Engineer: How does a binder grip a surface crowded with glutamates and aspartates, whose charges are costly to take out of water? That is the problem at this site on a cupin from Nocardioidaceae.

The target sequence is: MHIHREDESQTVYGGNFVGEVHLEMLDEAEDESKPDIARVSFEGAAVTHWHSHPGGQRLLILDGRARVGTESDGELQLEPGSFVYTPPGERHYHGSAQDGGCTMLAVTWGTTDWEDQTPPTIDTELDHHHNATTRSTK

The starting nanobody is: QVQLVESGGGLVQAGGSLRLSCAASGIIFSDFSMAWYRQDPGKQRALVARISHVGRIKYDDSVKGRFTISRDNAKNTVHLQMNSLKPEDTAVYYCNAKDVAAQQRYWGQGTQVTVSS

Modelled complex:
């Protein structure tokens, strides 16, 4: 039996995230057949870029209200206790639904395929119903 | 471009020591979990030692007390001090760098360690 005690979390700005994210690795995969297990806290309205996982991902919403989006299902808002499965290769994003933040347990297989594309903003533009996709130059 | 370059492998007699080094470039080294893996012929790579971005260390049971992993964030290097080497330590050793926030992994090309009896 191994017990993880709370370690210093890593604050992440930019790159593959919009806004401020705190990530704590609870169990680090030793090979691609095993998952990374992390506690991820999205501050305010923070969110991931679009991405996919070669071995899929499972999320459990621990606190706050989350948003999760896919191409086929659109965006859903989720409360604590909600469980999400994204199968291998499914493009998605996830984060906080509002300014109140959100915390998730993330269970992830394989090396993540990150995109430059950011998800839709949480504030709806009533005069312009465009969900424009913008790629950032690296 | 992310690059990991191992050095310090070679041939050594049983009971001897080697120090493996891995120089990393193209990453923010202090944000990465660094590890050494070994690969035996016909087997998958297996963890030998890992040192997290905050200095938390894990060893495979077979090397505890003999091997020491360390990192130098100023030089972007990770080291494996291998003491009291045994013939069963013979393998190709790989450096691994993992960005846990981005869930991305990088591998070096490996360095051969051969321990003769």
């Amino acid at each position: 039996m191994h017990i993880h005690r709370e370690d210093e979390s890593q604050t992440v700005y930019g790159g593959n995230f919009v806004g401020e994210v705190h990530l704590e690795m609870l169990d680090e995969a030793e090979d691609e057949s095993k998952p990374d297990i992390a506690r991820v806290s999205f501050e305010g309205a923070a969110v991931t870029h679009w991405h996919s996982h070669p071995g899929g991902q499972r999320l459990l919403i621990l606190d706050g209200r989350a948003r999760v989006g896919t191409e086929s299902d659109g965006e859903l808002q989720l409360e604590p206790g909600s469980f999400v499965y994204t199968p291998p290769g499914e493009r998605h994003y996830h984060g906080s639904a509002q300014d109140g933040g959100c915390t998730m347990l993330a269970v992830t297989w394989g090396t993540t395929d990150w995109e430059d594309q950011t998800p839709p903003t949480i504030d709806t533009e009533l005069d312009h119903h465009h969900n424009a996709t913008t790629r950032s130059t690296k | 471009q992310v690059q990991l370059v191992e050095s310090g492998g070679g041939l050594v007699q049983a009971g001897g020591s080697l120090r493996l080094s891995c120089a990393a470039s193209g990453i923010i080294f202090s944000d990465f979990s660094m590890a050494w893996y070994r690969q035996d012929p016909g087997k998958q790579r297996a963890l030998v030692a890992r040192i997290s971005h905050v200095g938390r260390i894990k060893y495979d049971d077979s090397v505890k007390g003999r091997f020491t992993i360390s990192r130098d964030n100023a030089k972007n290097t990770v080291h494996l001090q291998m003491n009291s080497l045994k013939p069963e330590d013979t393998a190709v050793y790989y450096c691994n760098a993992k960005d846990v926030a981005a869930q991305q992994r990088y591998w070096g090309q490996g360095t051969q360690v051969t321990v003769s009896s």

Analyst: At the outset, binder R50, R56, K58, K98 and R105 form salt bridges with target acids, while binder V100 rests against target L23 and M25. Numbering runs sequentially along each chain, with no antibody scheme. All structures and binding changes here are computed, and none is confirmed by measurement.

Engineer: If we introduce D31T and S33H into the binder's CDR1, should we expect an improvement?

Analyst: Yes, an improvement is expected. T31 keeps the backbone hydrogen bond to target Q10, and H33 bonds to target E28 as serine does. Binder R56 also gains a salt bridge with target E6. Removing a negative charge near an acidic surface may help, but the two effects cannot be separated here. This variant becomes the current lead.

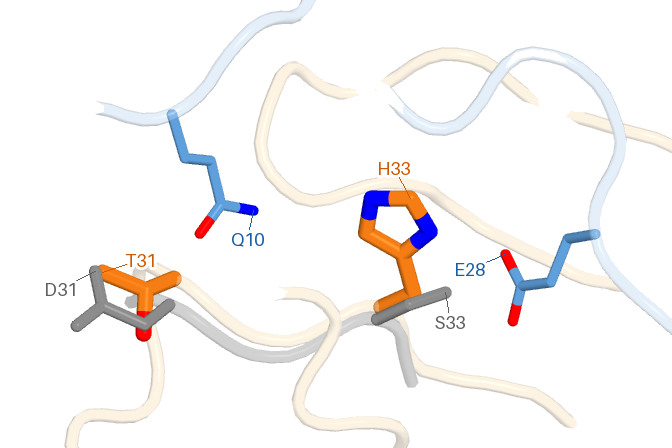
Binder swaps D31T and S33H beside target Q10 and E28, with old side chains gray, new ones orange and target residues blue. Each close-up shows one of several predicted models, with close polar atoms joined by dashes; a bond that most other predictions lack is treated as absent in the text.

Engineer: How does S52N, in CDR2, compare with the current lead?

Analyst: It probably outperforms it. Serine only grazes target E8, whereas asparagine's longer amide reaches it with a hydrogen bond. That apparently outweighs the loss of binder Q103's hydrogen bonds to target T112. S52N is carried forward.

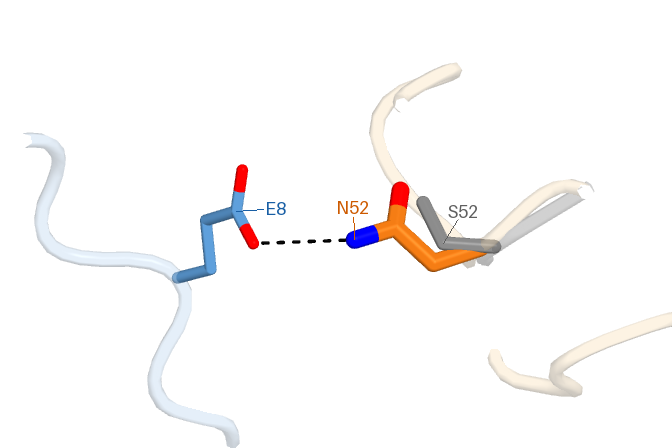
Binder swap S52N beside target E8.

Engineer: Is binding lost with R56Y, in the same loop?

Analyst: Yes, predicted binding declines. In the current lead, R56 forms a salt bridge with target E8; tyrosine instead hydrogen-bonds to target H2. Binder N52 and H53 also lose contacts with E8, suggesting that arginine helps hold the loop around that glutamate. R56 stays.

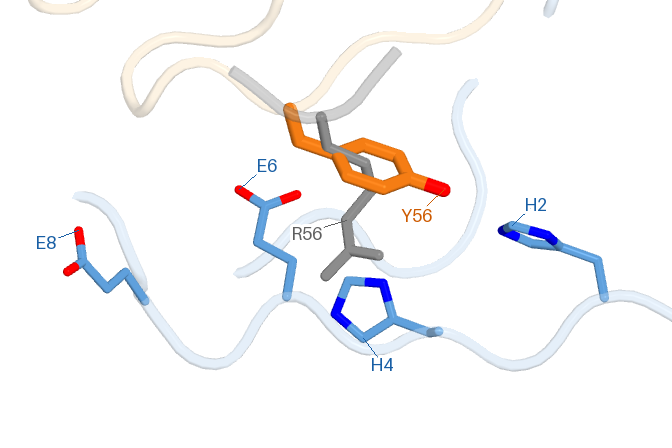
Binder swap R56Y with target H2, H4, E6 and E8.

Engineer: Is a variant with R50L and R56K, both in CDR2, likely to gain or lose affinity?

Analyst: It is likely to lose affinity. K56 preserves the salt bridge with target E8. L50 still lies against target E28 but cannot make arginine's hydrogen bond to its backbone. That loss is a plausible cause, though neither swap is isolated. New contacts with target D27, A29 and E30 don't compensate, and the lead stands.

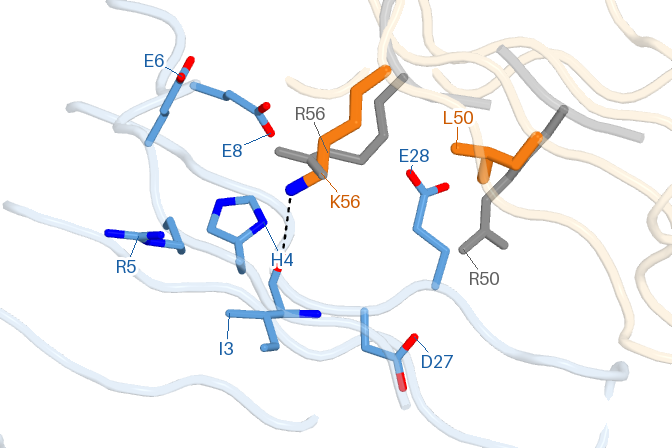
Binder swaps R50L and R56K with target residues including E6, E8, D27 and E28.

Engineer: Tell me plainly whether T31E in CDR1 with H53F in CDR2 helps or harms binding.

Analyst: It is predicted to harm it greatly. In the lead, T31 bonds to target Q10, and H53 to both Q10 and the backbone of target E8. The variant has no reliable placement, so its contacts are unknown. Glutamate may be repelled by this surface, and a phenyl ring cannot replace histidine's hydrogen bonds. Both swaps are dropped.

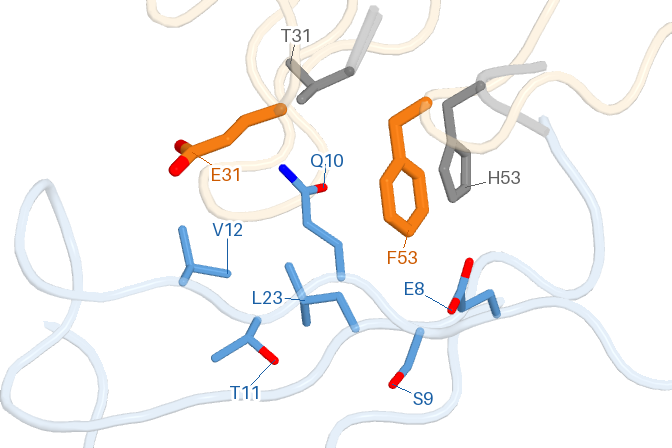
Binder swaps T31E and H53F with target E8 through V12 and L23.

Engineer: Could V54R in CDR2 with R105P in CDR3 weaken the interaction?

Analyst: Yes, it likely weakens it. Position 54 trades contact with target E8 for a hydrogen bond to the backbone of target S9. Proline touches target T111 but gives up R105's salt bridge with target D36, and may also constrain the loop. Either swap could be responsible, and neither is kept.

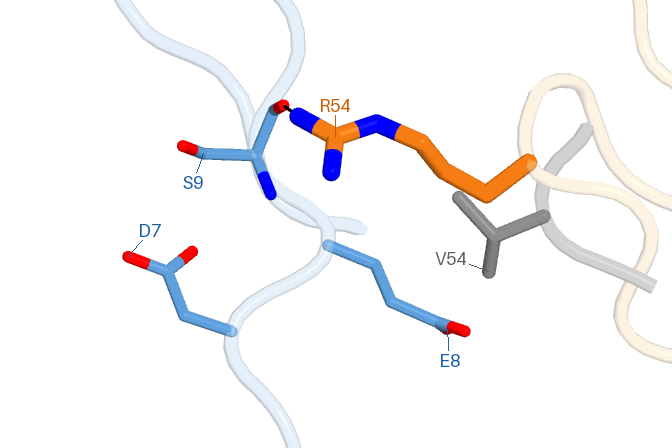
Binder swap V54R with target D7, E8 and S9.

Engineer: Should we expect an improvement from A101I and A102T in CDR3?

Analyst: No, expect a steep decline. In the lead, A101 sits against target V12, and A102's backbone bonds to target N16. The variant cannot be placed with confidence. Two bulkier, beta-branched side chains may crowd the loop or change its shape, and the alanines stay.

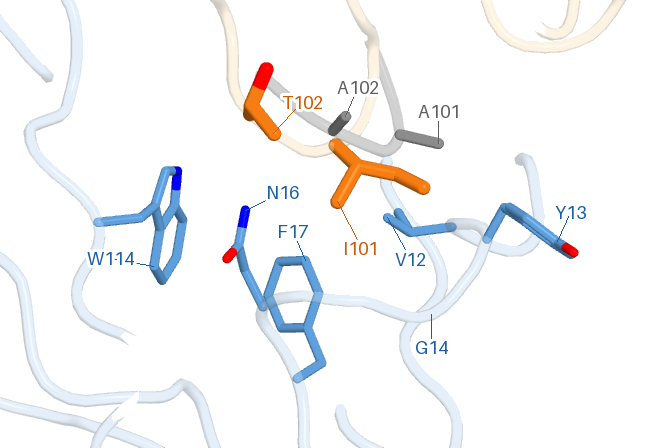
Binder swaps A101I and A102T with target residues including V12, N16, F17 and W114.

Engineer: Evaluate the CDR2 pair V54W and R56I against the current lead.

Analyst: It probably underperforms by a wide margin. V54 and R56 both engage target E8, through packing and a salt bridge respectively, and no trustworthy arrangement emerges for their replacements. Added hydrophobic bulk with no positive charge seems a poor match for a carboxylate. The lead is unchanged.

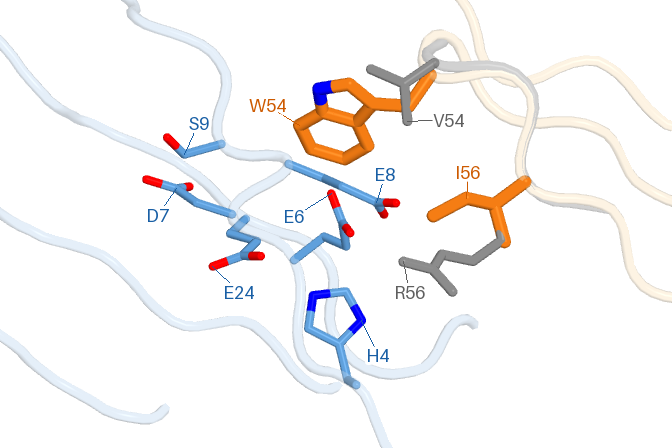
Binder swaps V54W and R56I laid onto the earlier design's pose, with target residues including E6, D7, E8 and E24.

Engineer: Do we lose binding with N52R and V54L, also in CDR2?

Analyst: Yes, modelled binding falls. R52 replaces asparagine's hydrogen bond to target E8 with salt bridges to target E8 and E28, plus a bond to the backbone of target M25. L54 loses valine's steady contact with E8. These contacts don't readily explain the decline, so extra salt bridges are no guarantee of a gain. N52 and V54 remain.

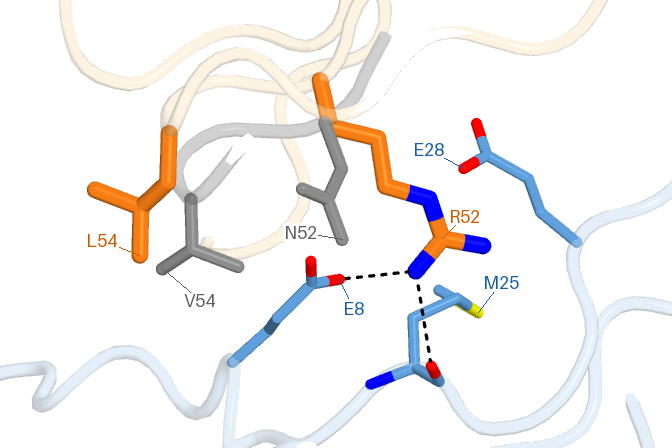
Binder swaps N52R and V54L with target E8, M25 and E28.

Engineer: Assess whether H53T in CDR2 with K98L in CDR3 gains or loses affinity.

Analyst: It is likely to gain affinity. T53 only brushes target Q10, giving up histidine's hydrogen bonds. L98 loses lysine's salt bridges with target E28 and D36, but nestles against target M25 and E28, where nonpolar contact may suit it. The binder's framework gains contacts with target A29, E30 and E32, while binder A101 leaves target V12. Both swaps enter the current lead.

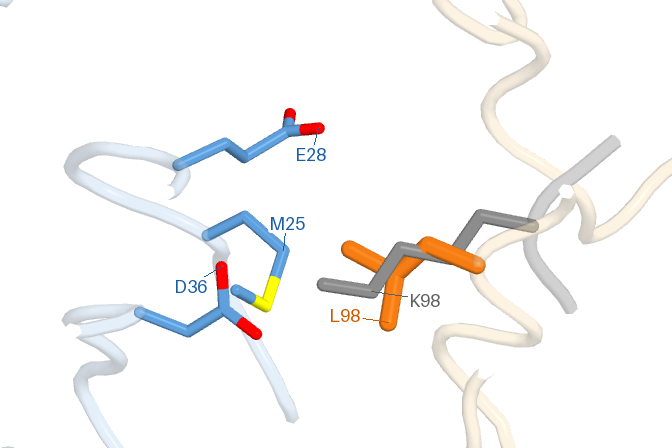
Binder swap K98L with target M25, E28 and D36.

Engineer: Plainly, does R50Y in CDR2 with V100M in CDR3 help or harm?

Analyst: It harms predicted binding badly. In the lead, R50 lies against target E28, and V100 against target Q10 and M25. There is no dependable model of the new contacts. Lost charge near a glutamate or a longer side chain in valine's space could each matter. The variant is set aside.

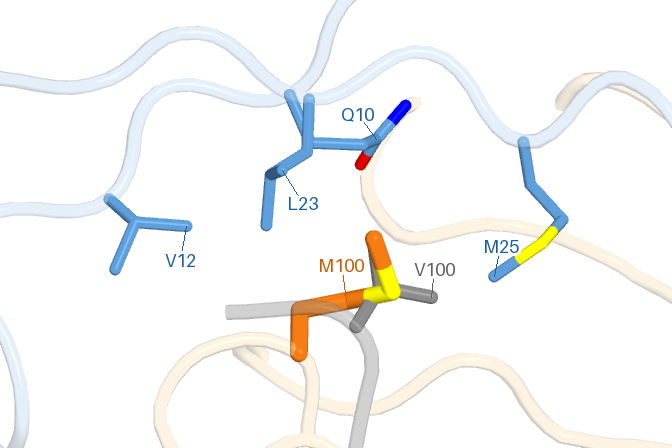
Binder swap V100M with target Q10, V12, L23 and M25.

Engineer: Could the reversal L98K, on its own, weaken the interaction?

Analyst: Yes, a weaker interaction is expected. Lysine regains its salt bridges with target E28 and D36, but leucine's contact with target M25 goes, as do the recently gained framework contacts. This isolates position 98: in this background leucine is favored, perhaps because the salt bridges don't repay the cost of dehydrating lysine. The lead keeps L98.

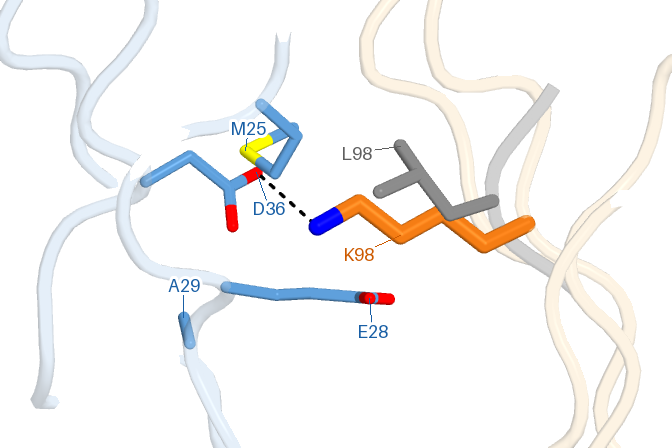
Binder swap L98K with target M25, E28, A29 and D36.

Engineer: If we pair L98K with Q103N, also in CDR3, should the binder improve?

Analyst: Yes, expect an improvement. In the lead, Q103 contacts target L23 and W114. The shorter asparagine instead lies against target T111 and hydrogen-bonds to target G110 and T112, including a backbone-to-backbone bond with T112. K98 exchanges contact with target M25 for a salt bridge to target D36, and binder R105 gains bonds to target E28 and A29. Since L98K alone is unfavorable, the credit points to Q103N, at least alongside lysine. This is now the current lead.

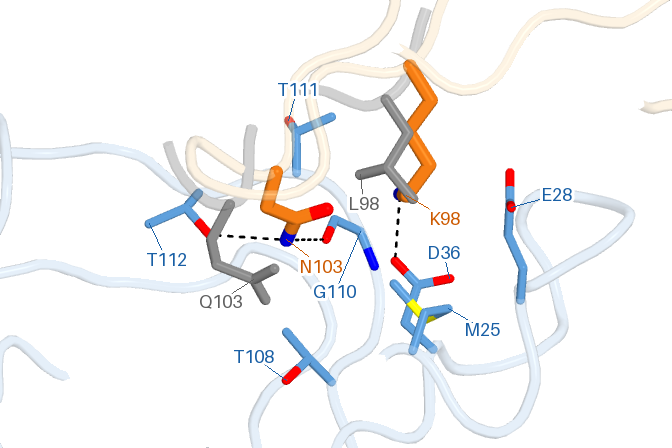
Binder swaps L98K and Q103N with target residues including E28, D36 and G110 through T112.

Engineer: How does a variant with R50S in CDR2 and R105L in CDR3 measure up to that lead?

Analyst: It probably falls far short. R50 bonds to the backbone of target E28, while R105 pairs with its carboxylate and bonds to the backbone of target A29. Where the variant would sit is uncertain. Removing two positive charges around that glutamate is a plausible cause, and both arginines stay.

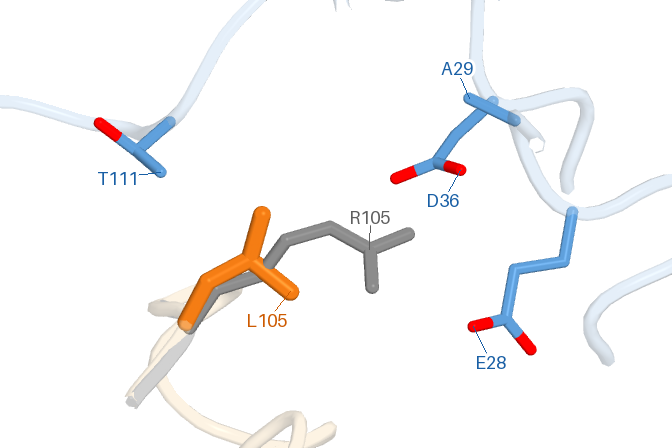
Binder swap R105L laid onto the earlier design's pose, with target E28, A29, D36 and T111.

Engineer: Is binding lost with H33A, in CDR1?

Analyst: Yes, computed binding drops sharply. H33 hydrogen-bonds to target E8 and E28 and presses against both, along with target M25. Alanine scarcely reaches E28. Binder T31 also loses its bond to target Q10, and binder N52 and T53 lose contacts with E8. This single swap suggests that histidine both spans the two acids and steadies its neighbors. H33 is retained.

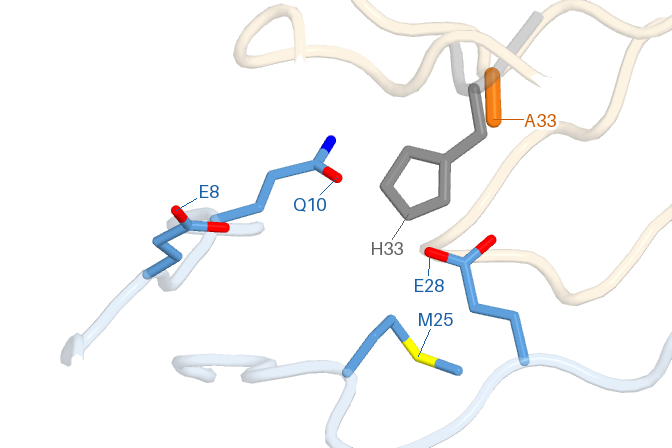
Binder swap H33A with target E8, Q10, M25 and E28.

Engineer: Would R50Y in CDR2 with R105P in CDR3 more likely gain or lose affinity?

Analyst: It is predicted to lose a great deal. The two arginines hold target E28 and A29, and their replacements yield no convincing bound structure. Neither offers a positive charge, and proline may distort CDR3, though their shares of the loss are unknown. The lead stands.

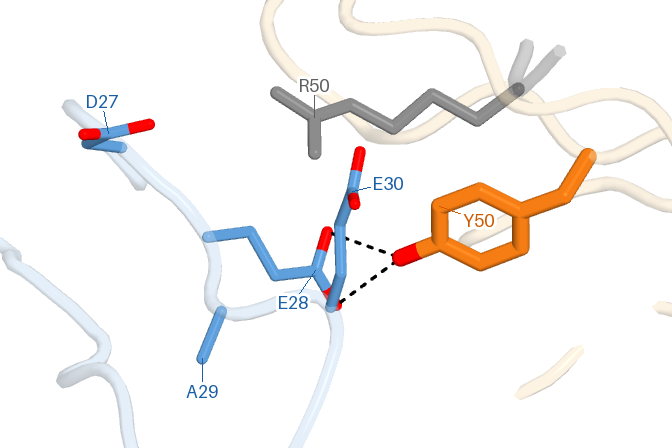
Binder swap R50Y with target D27, E28, A29 and E30.

Engineer: Which design comes out best overall?

Analyst: The one carrying D31T, S33H, S52N, H53T and Q103N, with position 98 back at its original lysine. It is predicted to bind far better than the start, and its modelled interface is confident.

Its sequence is: QVQLVESGGGLVQAGGSLRLSCAASGIIFSTFHMAWYRQDPGKQRALVARINTVGRIKYDDSVKGRFTISRDNAKNTVHLQMNSLKPEDTAVYYCNAKDVAANQRYWGQGTQVTVSS

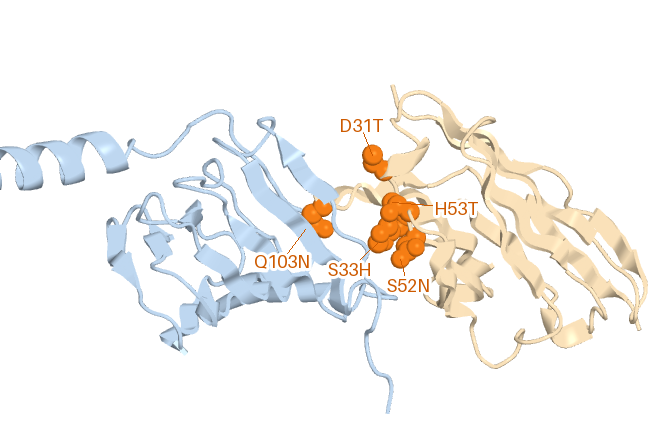
The whole final complex, with the target pale blue, the binder pale orange and side chains that differ from the start as orange spheres.

Engineer: So what does this target want from a binder?

Analyst: The predictions favor well-fitted hydrogen-bonding side chains: histidine at binder position 33 between target E8 and E28, asparagine at 52 against target E6 and E8, and asparagine at 103 along target G110 to T112. Binder T31 and T53 add bonds to target Q10 and E8, and binder Y37, L47 and K58 hold target E30.

They also favor keeping the binder's arginines at 50, 56 and 105, though only 56 is changed alone. Position 98 depends on context: leucine is preferred alongside Q103, yet the best design pairs lysine with N103. Small nonpolar residues seem to suit 54 and 100 to 102, judging from paired swaps. The predictions argue against shrinking H33 to alanine or removing the charge at 56 and, less certainly, against an acid at 31, proline at 105, or extra hydrophobic bulk beside target E8.